# Designing a minibinder against ribosomal protein bS6

The target is small ribosomal subunit protein bS6 from Nitrospina sp.

Target sequence: MRSYQSVLIVKSDLDEAQVDRVLEKITEFLSKNNGSILKAEKWGKKRLAYRINKSRFGYYLNVYHTCESLKVPALEAAYKLYDLILKFLVIRLTDKQLELAMEHEYEVEAEEKKRSHVR

Starting binder: GYEREIKRAIEYLKKYLERNPKSPNARFARALLRAFTQEEENGRSPADYSEYMPFYASFLNLVADEQ

In silico complex, binder last:
Amino acid sequence: MRSYQSVLIVKSDLDEAQVDRVLEKITEFLSKNNGSILKAEKWGKKRLAYRINKSRFGYYLNVYHTCESLKVPALEAAYKLYDLILKFLVIRLTDKQLELAMEHEYEVEAEEKKRSHVR
Amino acid sequence: GYEREIKRAIEYLKKYLERNPKSPNARFARALLRAFTQEEENGRSPADYSEYMPFYASFLNLVADEQ
């Protein structure tokens, strides 16, 4: 059992309910591969350097999770077969990296909200 | 090879994070840095490099607008 970070690009034209269903499906893929979600983050819509399925945009999801290392190929196969996921990375994390990631991601999100203003 | 491109990416990401630790894109930079250093540190196959570079290219495009 190891800790991982999955960065996923999904179709950019999904509403919030559809994004939540993608997260539910990711949770299902993890549980079928002896893993579970630790934290899920919606990074939002971002412009891509290259078109994916004729779109210049993708919606980014970031998921910190567990998974048995031997099951990671099966998890990746499930991601590839799911039509709403366009691209993904599965990154193995050390315990230290996971701890720091949780702290940093929370702080960055708070700072983004503070910078909303009129100029 | 890819080793030089990966080393350049790692150097850029570290410098970006040093200069922009609270940028909205810092979390993406950290994810990419982990991905690139994981391959270097854990001896993962160079084939995974082709999976990382589209994400890195998109990151570079995003941060170009921060200038």
């Amino acid at each position: 059992m190891r800790s991982y970070q999955s960065v996923l690009i999904v179709k950019s034209d999904l509403d919030e309910a559809q994004v939540d269903r993608v997260l539910e499906k990711i949770t299902e893929f993890l549980s079928k591969n002896n893993g579970s979600i630790l934290k899920a983050e919606k990074w939002g819509k971002k412009r891509l350097a290259y078109r994916i399925n004729k779109s210049r945009f993708g919606y980014y999801l970031n998921v910190y999770h567990t998974c048995e290392s031997l099951k990671v190929p099966a998890l990746e196969a499930a991601y590839k077969l799911y039509d709403l996921i366009l691209k993904f990375l599965v990154i193995r994390l050390t315990d230290k990296q996971l701890e720091l990631a949780m702290e940093h991601e929370y702080e960055v999100e708070a700072e983004e909200k503070k910078r909303s203003h009129v100029r | 090879g890819y080793e030089r491109e990966i080393k350049r990416a790692i150097e850029y990401l570290k410098k970006y994070l040093e200069r922009n630790p609270k940028s909205p894109n810092a979390r993406f930079a950290r994810a990419l840095l982990r991905a690139f250093t994981q391959e270097e540190e854990n001896g993962r196959s160079p084939a995974d490099y082709s999976e990382y570079m589209p994400f890195y290219a998109s990151f570079l495009n995003l941060v170009a607008d921060e200038q």

All structures and outcomes described here are predictions from a structural model, plausible but untested by measurement.

Trial 1. K22R + R27Y alters the binder's Lys22, a loop residue paired with target Glu111, and Arg27, which rests on target Trp43 from helix 2. The variant ranks level with the starting design, which remains the working design. In a shifted pose, Arg22 pairs with target Glu112, while Tyr27 keeps Trp43, adds Tyr106 and hydrogen-bonds to Lys46 and Glu109. These new contacts bring no net gain.

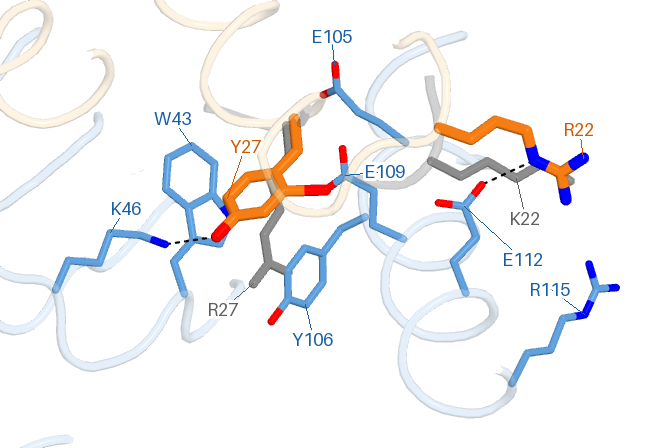
R27Y and K22R near target Trp43, Lys46 and Glu112, with old side chains gray, new ones orange and target residues blue. The close-ups each come from a single predicted structure, whose polar contacts are dashed; some don't hold up in repeat predictions, and the text doesn't count them.

Trial 2. S23Q + R27L + F28L + A31V changes binder Ser23, which has no steady partner, Arg27 and Phe28, which both touch target Trp43, and Ala31, which only grazes the target. Phe28 also meets target Tyr60. The design ranks lower. Val31 reaches target Val7 and Trp43, and Leu27 retains Trp43, but Leu28 keeps only Tyr60. Crowding around the tryptophan is one possible cause, though no single substitution can be blamed.

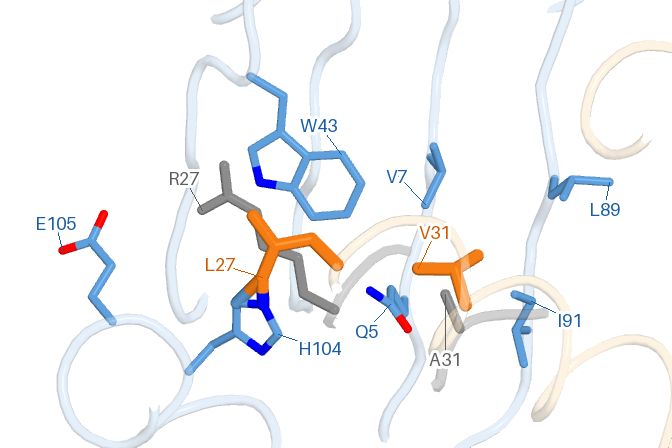
A31V and R27L beside target Val7 and Trp43.

Trial 3. E41D + Y52A shortens binder Glu41, which has no lasting contact at the end of helix 2, and Tyr52, which lies against target Leu89 from helix 3. This pair ranks higher and becomes the working design. Asp41 forms a salt bridge with target Arg2 and touches Arg92, which now pairs with binder Glu39. Ala52 still meets Leu89. Better charge pairing or the removal of bulk could each explain the gain.

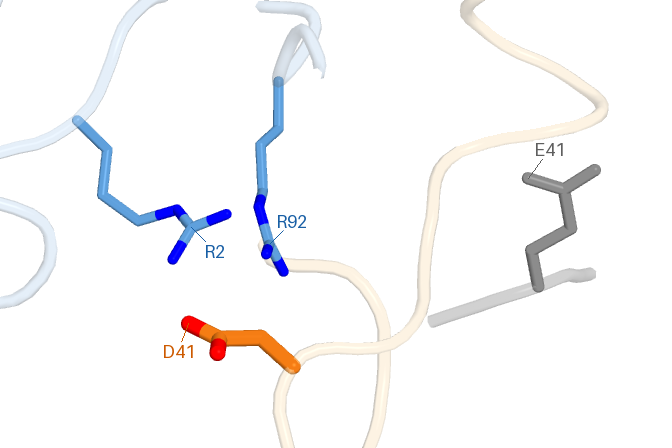
E41D near target Arg2 and Arg92, with the old binder laid onto the new pose.

Trial 4. E39R + F55L reverses the charge of binder Glu39, the partner of target Arg92, and replaces Phe55, seated in helix 3 among target Val7, Ile9, Tyr60, Lys87, Phe88 and Leu89. The result ranks lower. Leu55 reaches only Ile9 and Leu89, Arg39 finds no partner, and binder Gln38 loses its hydrogen bond to the Arg92 backbone. An underfilled hydrophobic pocket and a lost charge pair probably both contribute.

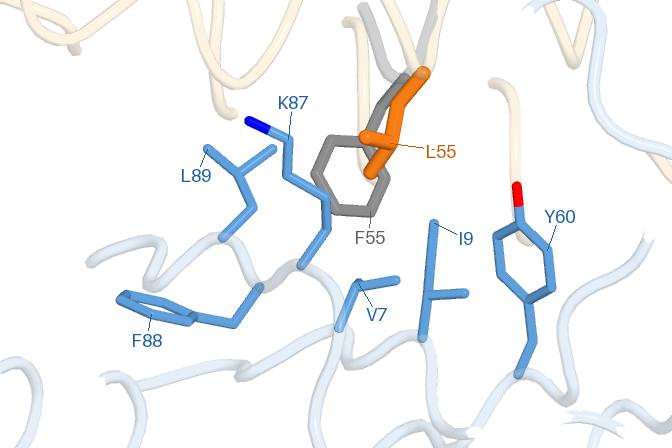
F55L among target Val7, Ile9, Tyr60, Lys87, Phe88 and Leu89.

Trial 5. P21G + L33K involves the binder's loop residue Pro21 and its helix 2 residue Leu33, neither in steady contact with the target. The variant ranks far lower, and the model cannot place it reliably. Interface contacts do not explain this. A more flexible loop, or a charge where leucine supported the fold, may unsettle the binder itself.

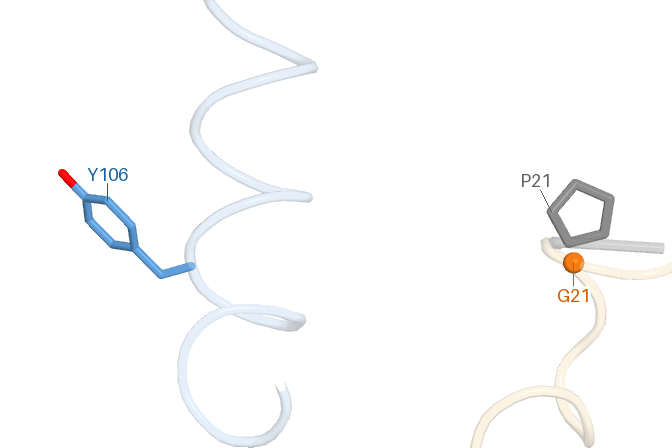
P21G with target Tyr106.

Trial 6. P21K + A35K + D41E + F55W changes binder Pro21 again, along with Ala35 against target Ile91, Asp41 paired with target Arg2, and Phe55 in the pocket. Together they rank far lower. Trp55 touches the same residues as phenylalanine, and Lys35 adds target Leu89 and a hydrogen bond to the Val90 backbone. However, the pose shifts, Glu41 disengages, and binder Glu39 and Ala52 lose their partners. The larger side chains may push the surfaces out of register.

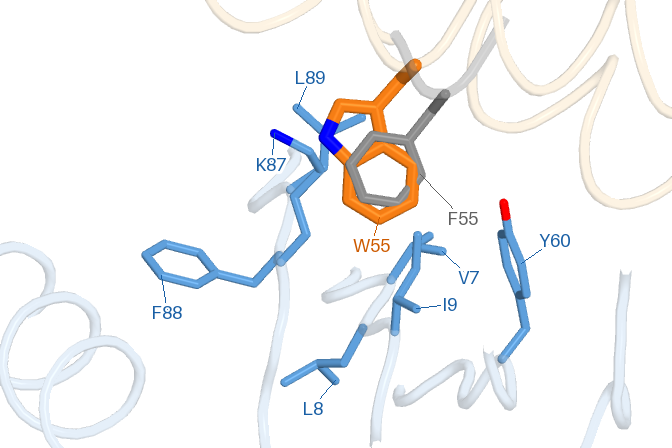
F55W among target Val7, Ile9, Tyr60, Phe88 and Leu89.

Trial 7. R27I + E40Y replaces binder Arg27, now against target Trp43 and Glu105, and Glu40, which brushes target Arg92. This design ranks far lower. Ile27 keeps both neighbours and adds target Glu109, while Tyr40 remains peripheral. Binder Asp41 loses its salt bridge to Arg2, and Gln38 leaves target Ile91. The end of helix 2 may be disturbed, but these changes hardly account for so large a fall.

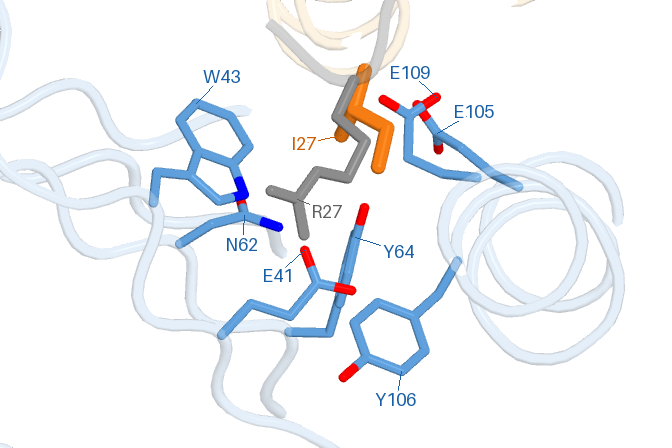
R27I near target Trp43, Glu105 and Glu109.

Trial 8. A47R + P54S + S58D + N61V alters binder Ala47, a loop residue without contacts, and part of helix 3: Pro54 touches target Tyr50, Ser58 hydrogen-bonds to the target's Ala49 backbone, and Asn61 rests on Ala49. The combination ranks higher and is carried forward. Asp58 keeps the backbone bond, meets target Leu48 and forms a salt bridge with Lys87, to which Ser54 also hydrogen-bonds. Val61 lies against target Arg47 and Ala49, while the binder's own Arg47 stays free. A closer polar and nonpolar fit along helix 3 is the likely benefit, though no substitution is isolated.

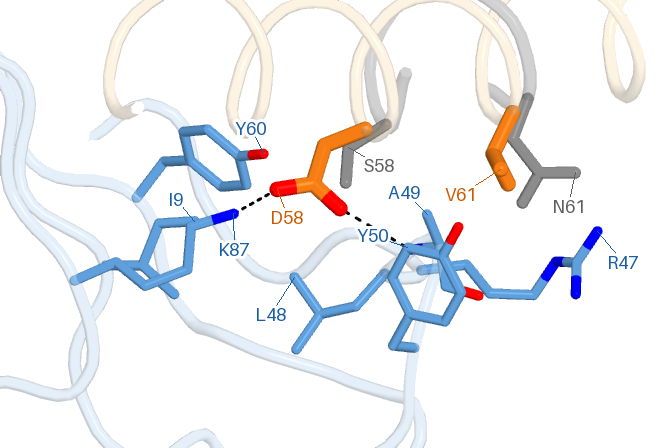
S58D and N61V beside target Arg47, Leu48, Ala49 and Lys87.

Trial 9. R34I + E51S replaces binder Arg34, which hydrogen-bonds to target Gln5 and touches Leu93 and Ala101, and Glu51, at the fringe of target Phe88 and Leu89. The ranking is essentially unchanged, so the trial 8 design stays. Ile34 sits against target Ile91, Leu93 and Gln97, and Ser51 remains marginal. Nonpolar contact may compensate for the lost hydrogen bond.

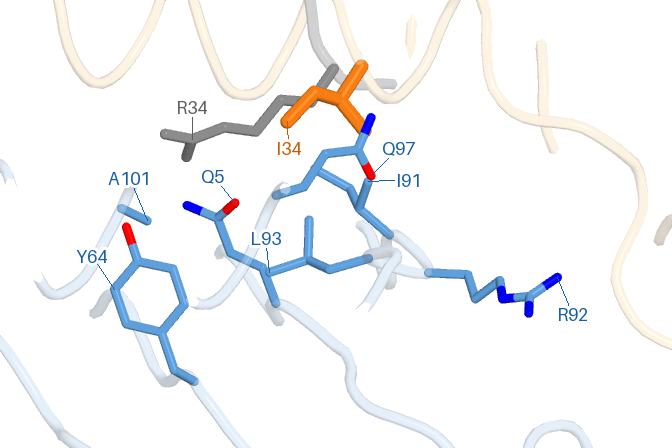
R34I near target Gln5, Ile91, Leu93 and Gln97.

Trial 10. R47E + A52G reverses the charge of the binder's unengaged Arg47 and removes the Ala52 methyl group from beside target Leu89. The variant ranks about the same and is not kept. Glu47 also lacks a partner, and Gly52 only skims Leu89. Neither the loop charge nor this small contact appears to matter much.

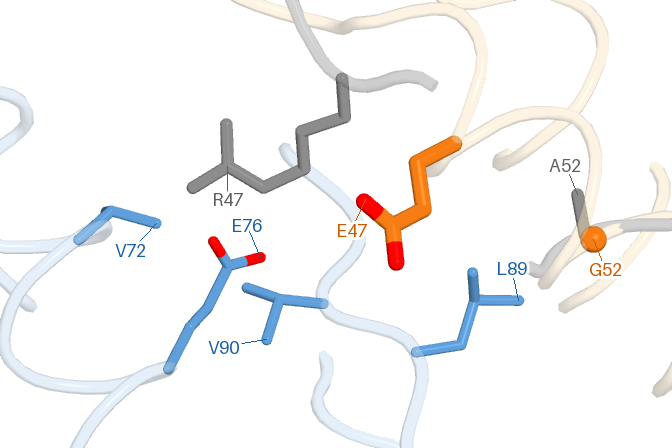
A52G and R47E with target Glu76, Leu89 and Val90.

Trial 11. F28A + R34K + Q38E + D58N changes binder Phe28, against target Trp43 and Tyr60, and the residues hydrogen-bonded to target Gln5 (Arg34), the Arg92 backbone (Gln38) and the Ala49 backbone (Asp58, also paired with Lys87). The design ranks far lower, with no dependable placement on the target. Stripping Phe28 to alanine plausibly leaves a hydrophobic gap, but the simultaneous polar changes prevent a firm assignment.

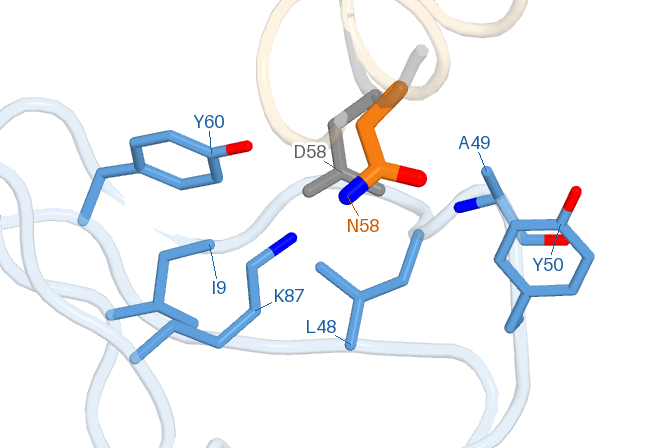
D58N near target Leu48, Ala49 and Lys87, with the variant laid onto the earlier design's pose.

Trial 12. P21D + D58S places an acid at the binder's noncontacting Pro21 and restores serine in place of Asp58, the partner of target Ala49 and Lys87. It ranks alongside the working design, which is retained. Ser58 preserves the Ala49 backbone bond and the Leu48 contact. Target Lys87 loses binder Ser54 but pairs with binder Glu51, which may compensate for the missing aspartate. Proline is evidently not required at position 21.

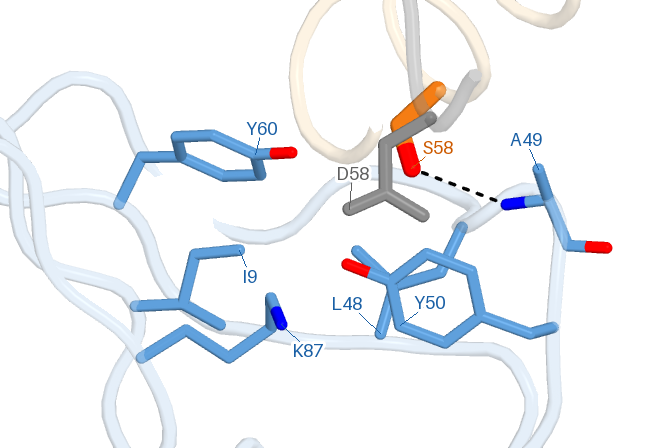
D58S beside target Leu48, Ala49 and Lys87.

Trial 13. R27P + R47E + E51T + D58N replaces binder Arg27, on target Trp43 and near the like-charged Lys46, the free Arg47, the marginal Glu51, and Asp58, bridged to target Lys87. The ranking holds steady, and nothing is adopted. Pro27 still touches Trp43. Asn58 keeps the Ala49 backbone bond and hydrogen-bonds to target Tyr60. Position 58 thus seems able to do without charge, and D58N alone is unlikely to explain trial 11.

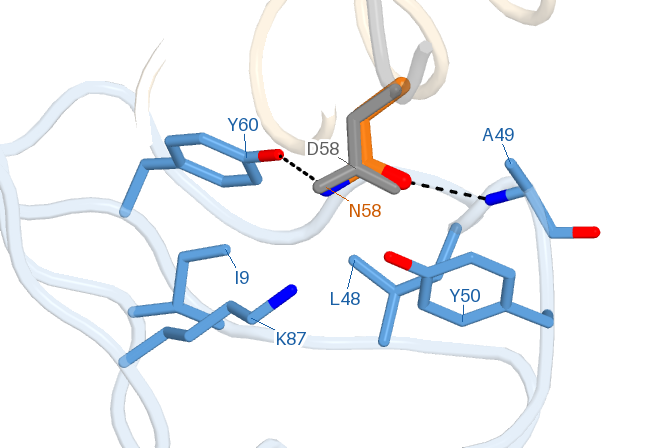
D58N beside target Ala49, Tyr60 and Lys87.

Trial 14. A26W + R30K + F55P + L62P alters binder Ala26, with no steady contact, Arg30, just within reach of target Val108, Phe55 in the pocket, and Leu62, against target Lys46. The variant ranks far lower. The pose moves, Pro55 touches only target Lys87, Pro62 makes glancing contacts, and Trp26 and Lys30 find no partners. Binder Phe59 reaches target Ile9, but losing the central ring while introducing prolines into helix 3 probably outweighs that.

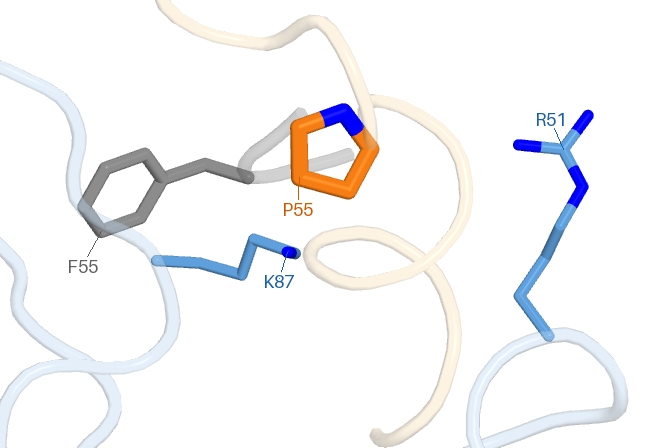
F55P near target Arg51 and Lys87, with the old binder laid onto the new pose.

Trial 15. F28L + D65H replaces binder Phe28, against target Trp43 and Tyr60, and Asp65, which forms a salt bridge with target Arg47. The two designs rank about equally, so the working design stands. Leu28 holds both aromatic neighbours here, unlike in trial 2, suggesting that a sizeable aliphatic group can suffice. His65 only brushes target Arg47, which binder Leu62 now touches.

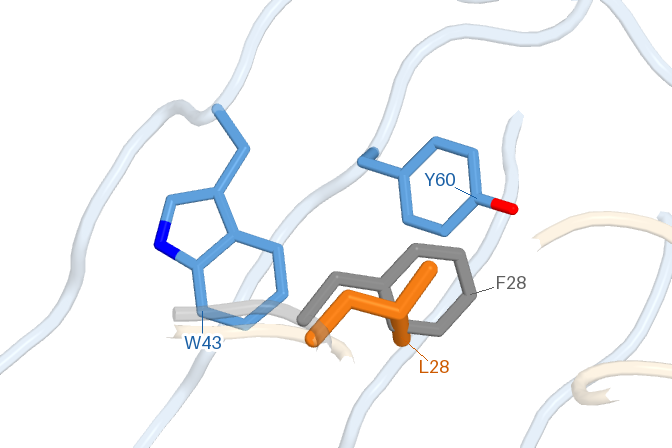
F28L against target Trp43 and Tyr60.

Trial 16. R27K + R30E + A35G + D58L changes binder Arg27 on target Trp43, Arg30 near Val108, Ala35 on Ile91, and Asp58, bonded to Ala49 and Lys87. This set ranks lower. Lys27 gains a salt bridge with target Glu41, but Gly35 largely withdraws from Ile91. Leu58 fits against Leu48, Ala49 and Lys87 without the backbone hydrogen bond that serine, aspartate and asparagine can accept. That loss is a plausible cause, as is glycine loosening helix 2.

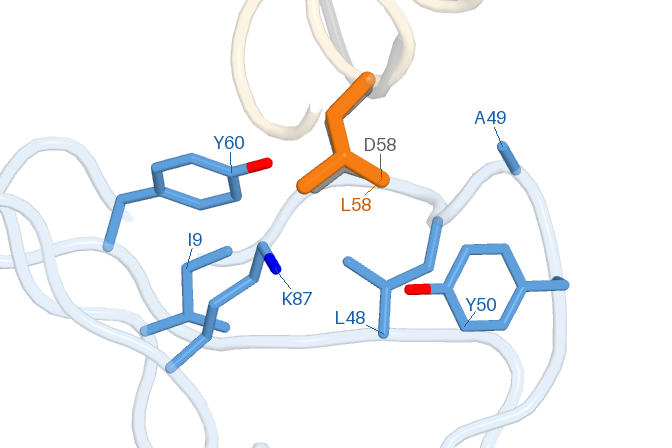
D58L beside target Leu48, Ala49 and Lys87.

Trial 17. K15R + R47E + E51T + D65A alters the binder's noncontacting Lys15 and Arg47, Glu51 at the edge of target Leu89, and Asp65, paired with target Arg47. The variant ranks no higher or lower to any clear degree. Thr51 settles against Leu89, while Arg15, Glu47 and Ala65 have no steady partners. As in trial 15, the salt bridge at position 65 appears dispensable.

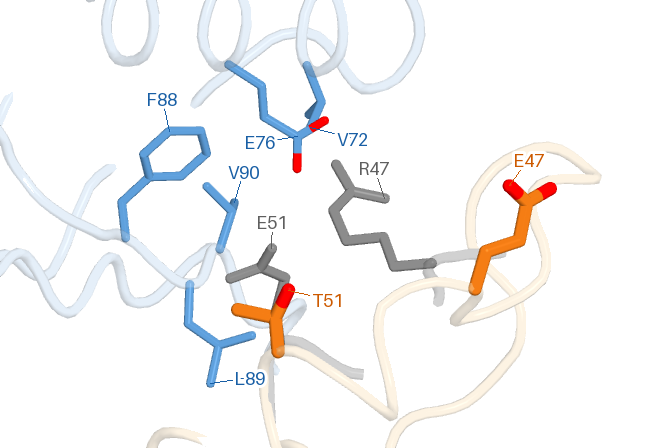
E51T and R47E with target Glu76, Phe88 and Leu89.

The best design overall is that of trial 8, carrying E41D + A47R + Y52A + P54S + S58D + N61V. It ranks higher than the start, and its interface is predicted with confidence.

Final binder: GYEREIKRAIEYLKKYLERNPKSPNARFARALLRAFTQEEDNGRSPRDYSEAMSFYADFLVLVADEQ

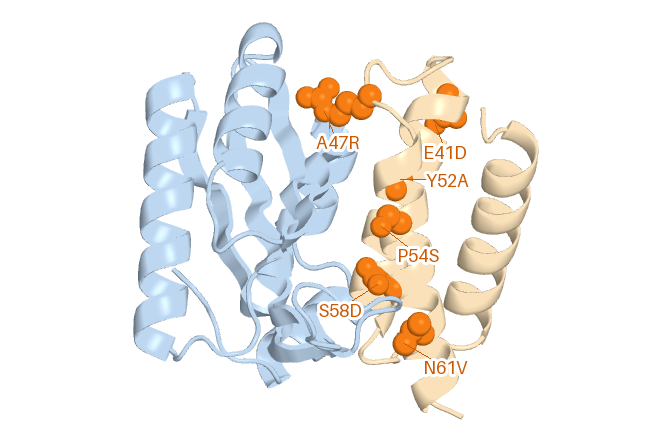
The final complex, with the target pale blue, the binder pale orange and side chains that differ from the start as orange spheres.

The predictions favor a hydrophobic centre with an adaptable polar rim. Binder Phe55 fills the pocket around target Val7, Ile9, Tyr60, Phe88 and Leu89, and every design replacing it ranks lower, although always with other substitutions present. Position 28 suits phenylalanine or leucine against target Trp43 and Tyr60, and alanine suits position 35 against Ile91. Position 58 favors a small hydrogen-bond acceptor for the target's Ala49 backbone, with an acid at 58 or 51 available to meet Lys87. The best design also uses Ser54 at target Lys87, Val61 at Ala49, Leu62 at Lys46 and Gln38 at the Arg92 backbone. Binder positions 34, 47, 51 and 65 accept varied chemistry.

The predictions argue against resizing Phe55, cutting Phe28 down to alanine, placing leucine at 58 or putting prolines at 55 and 62. They also counsel care at positions such as Leu33, which may support the binder's fold without touching the target.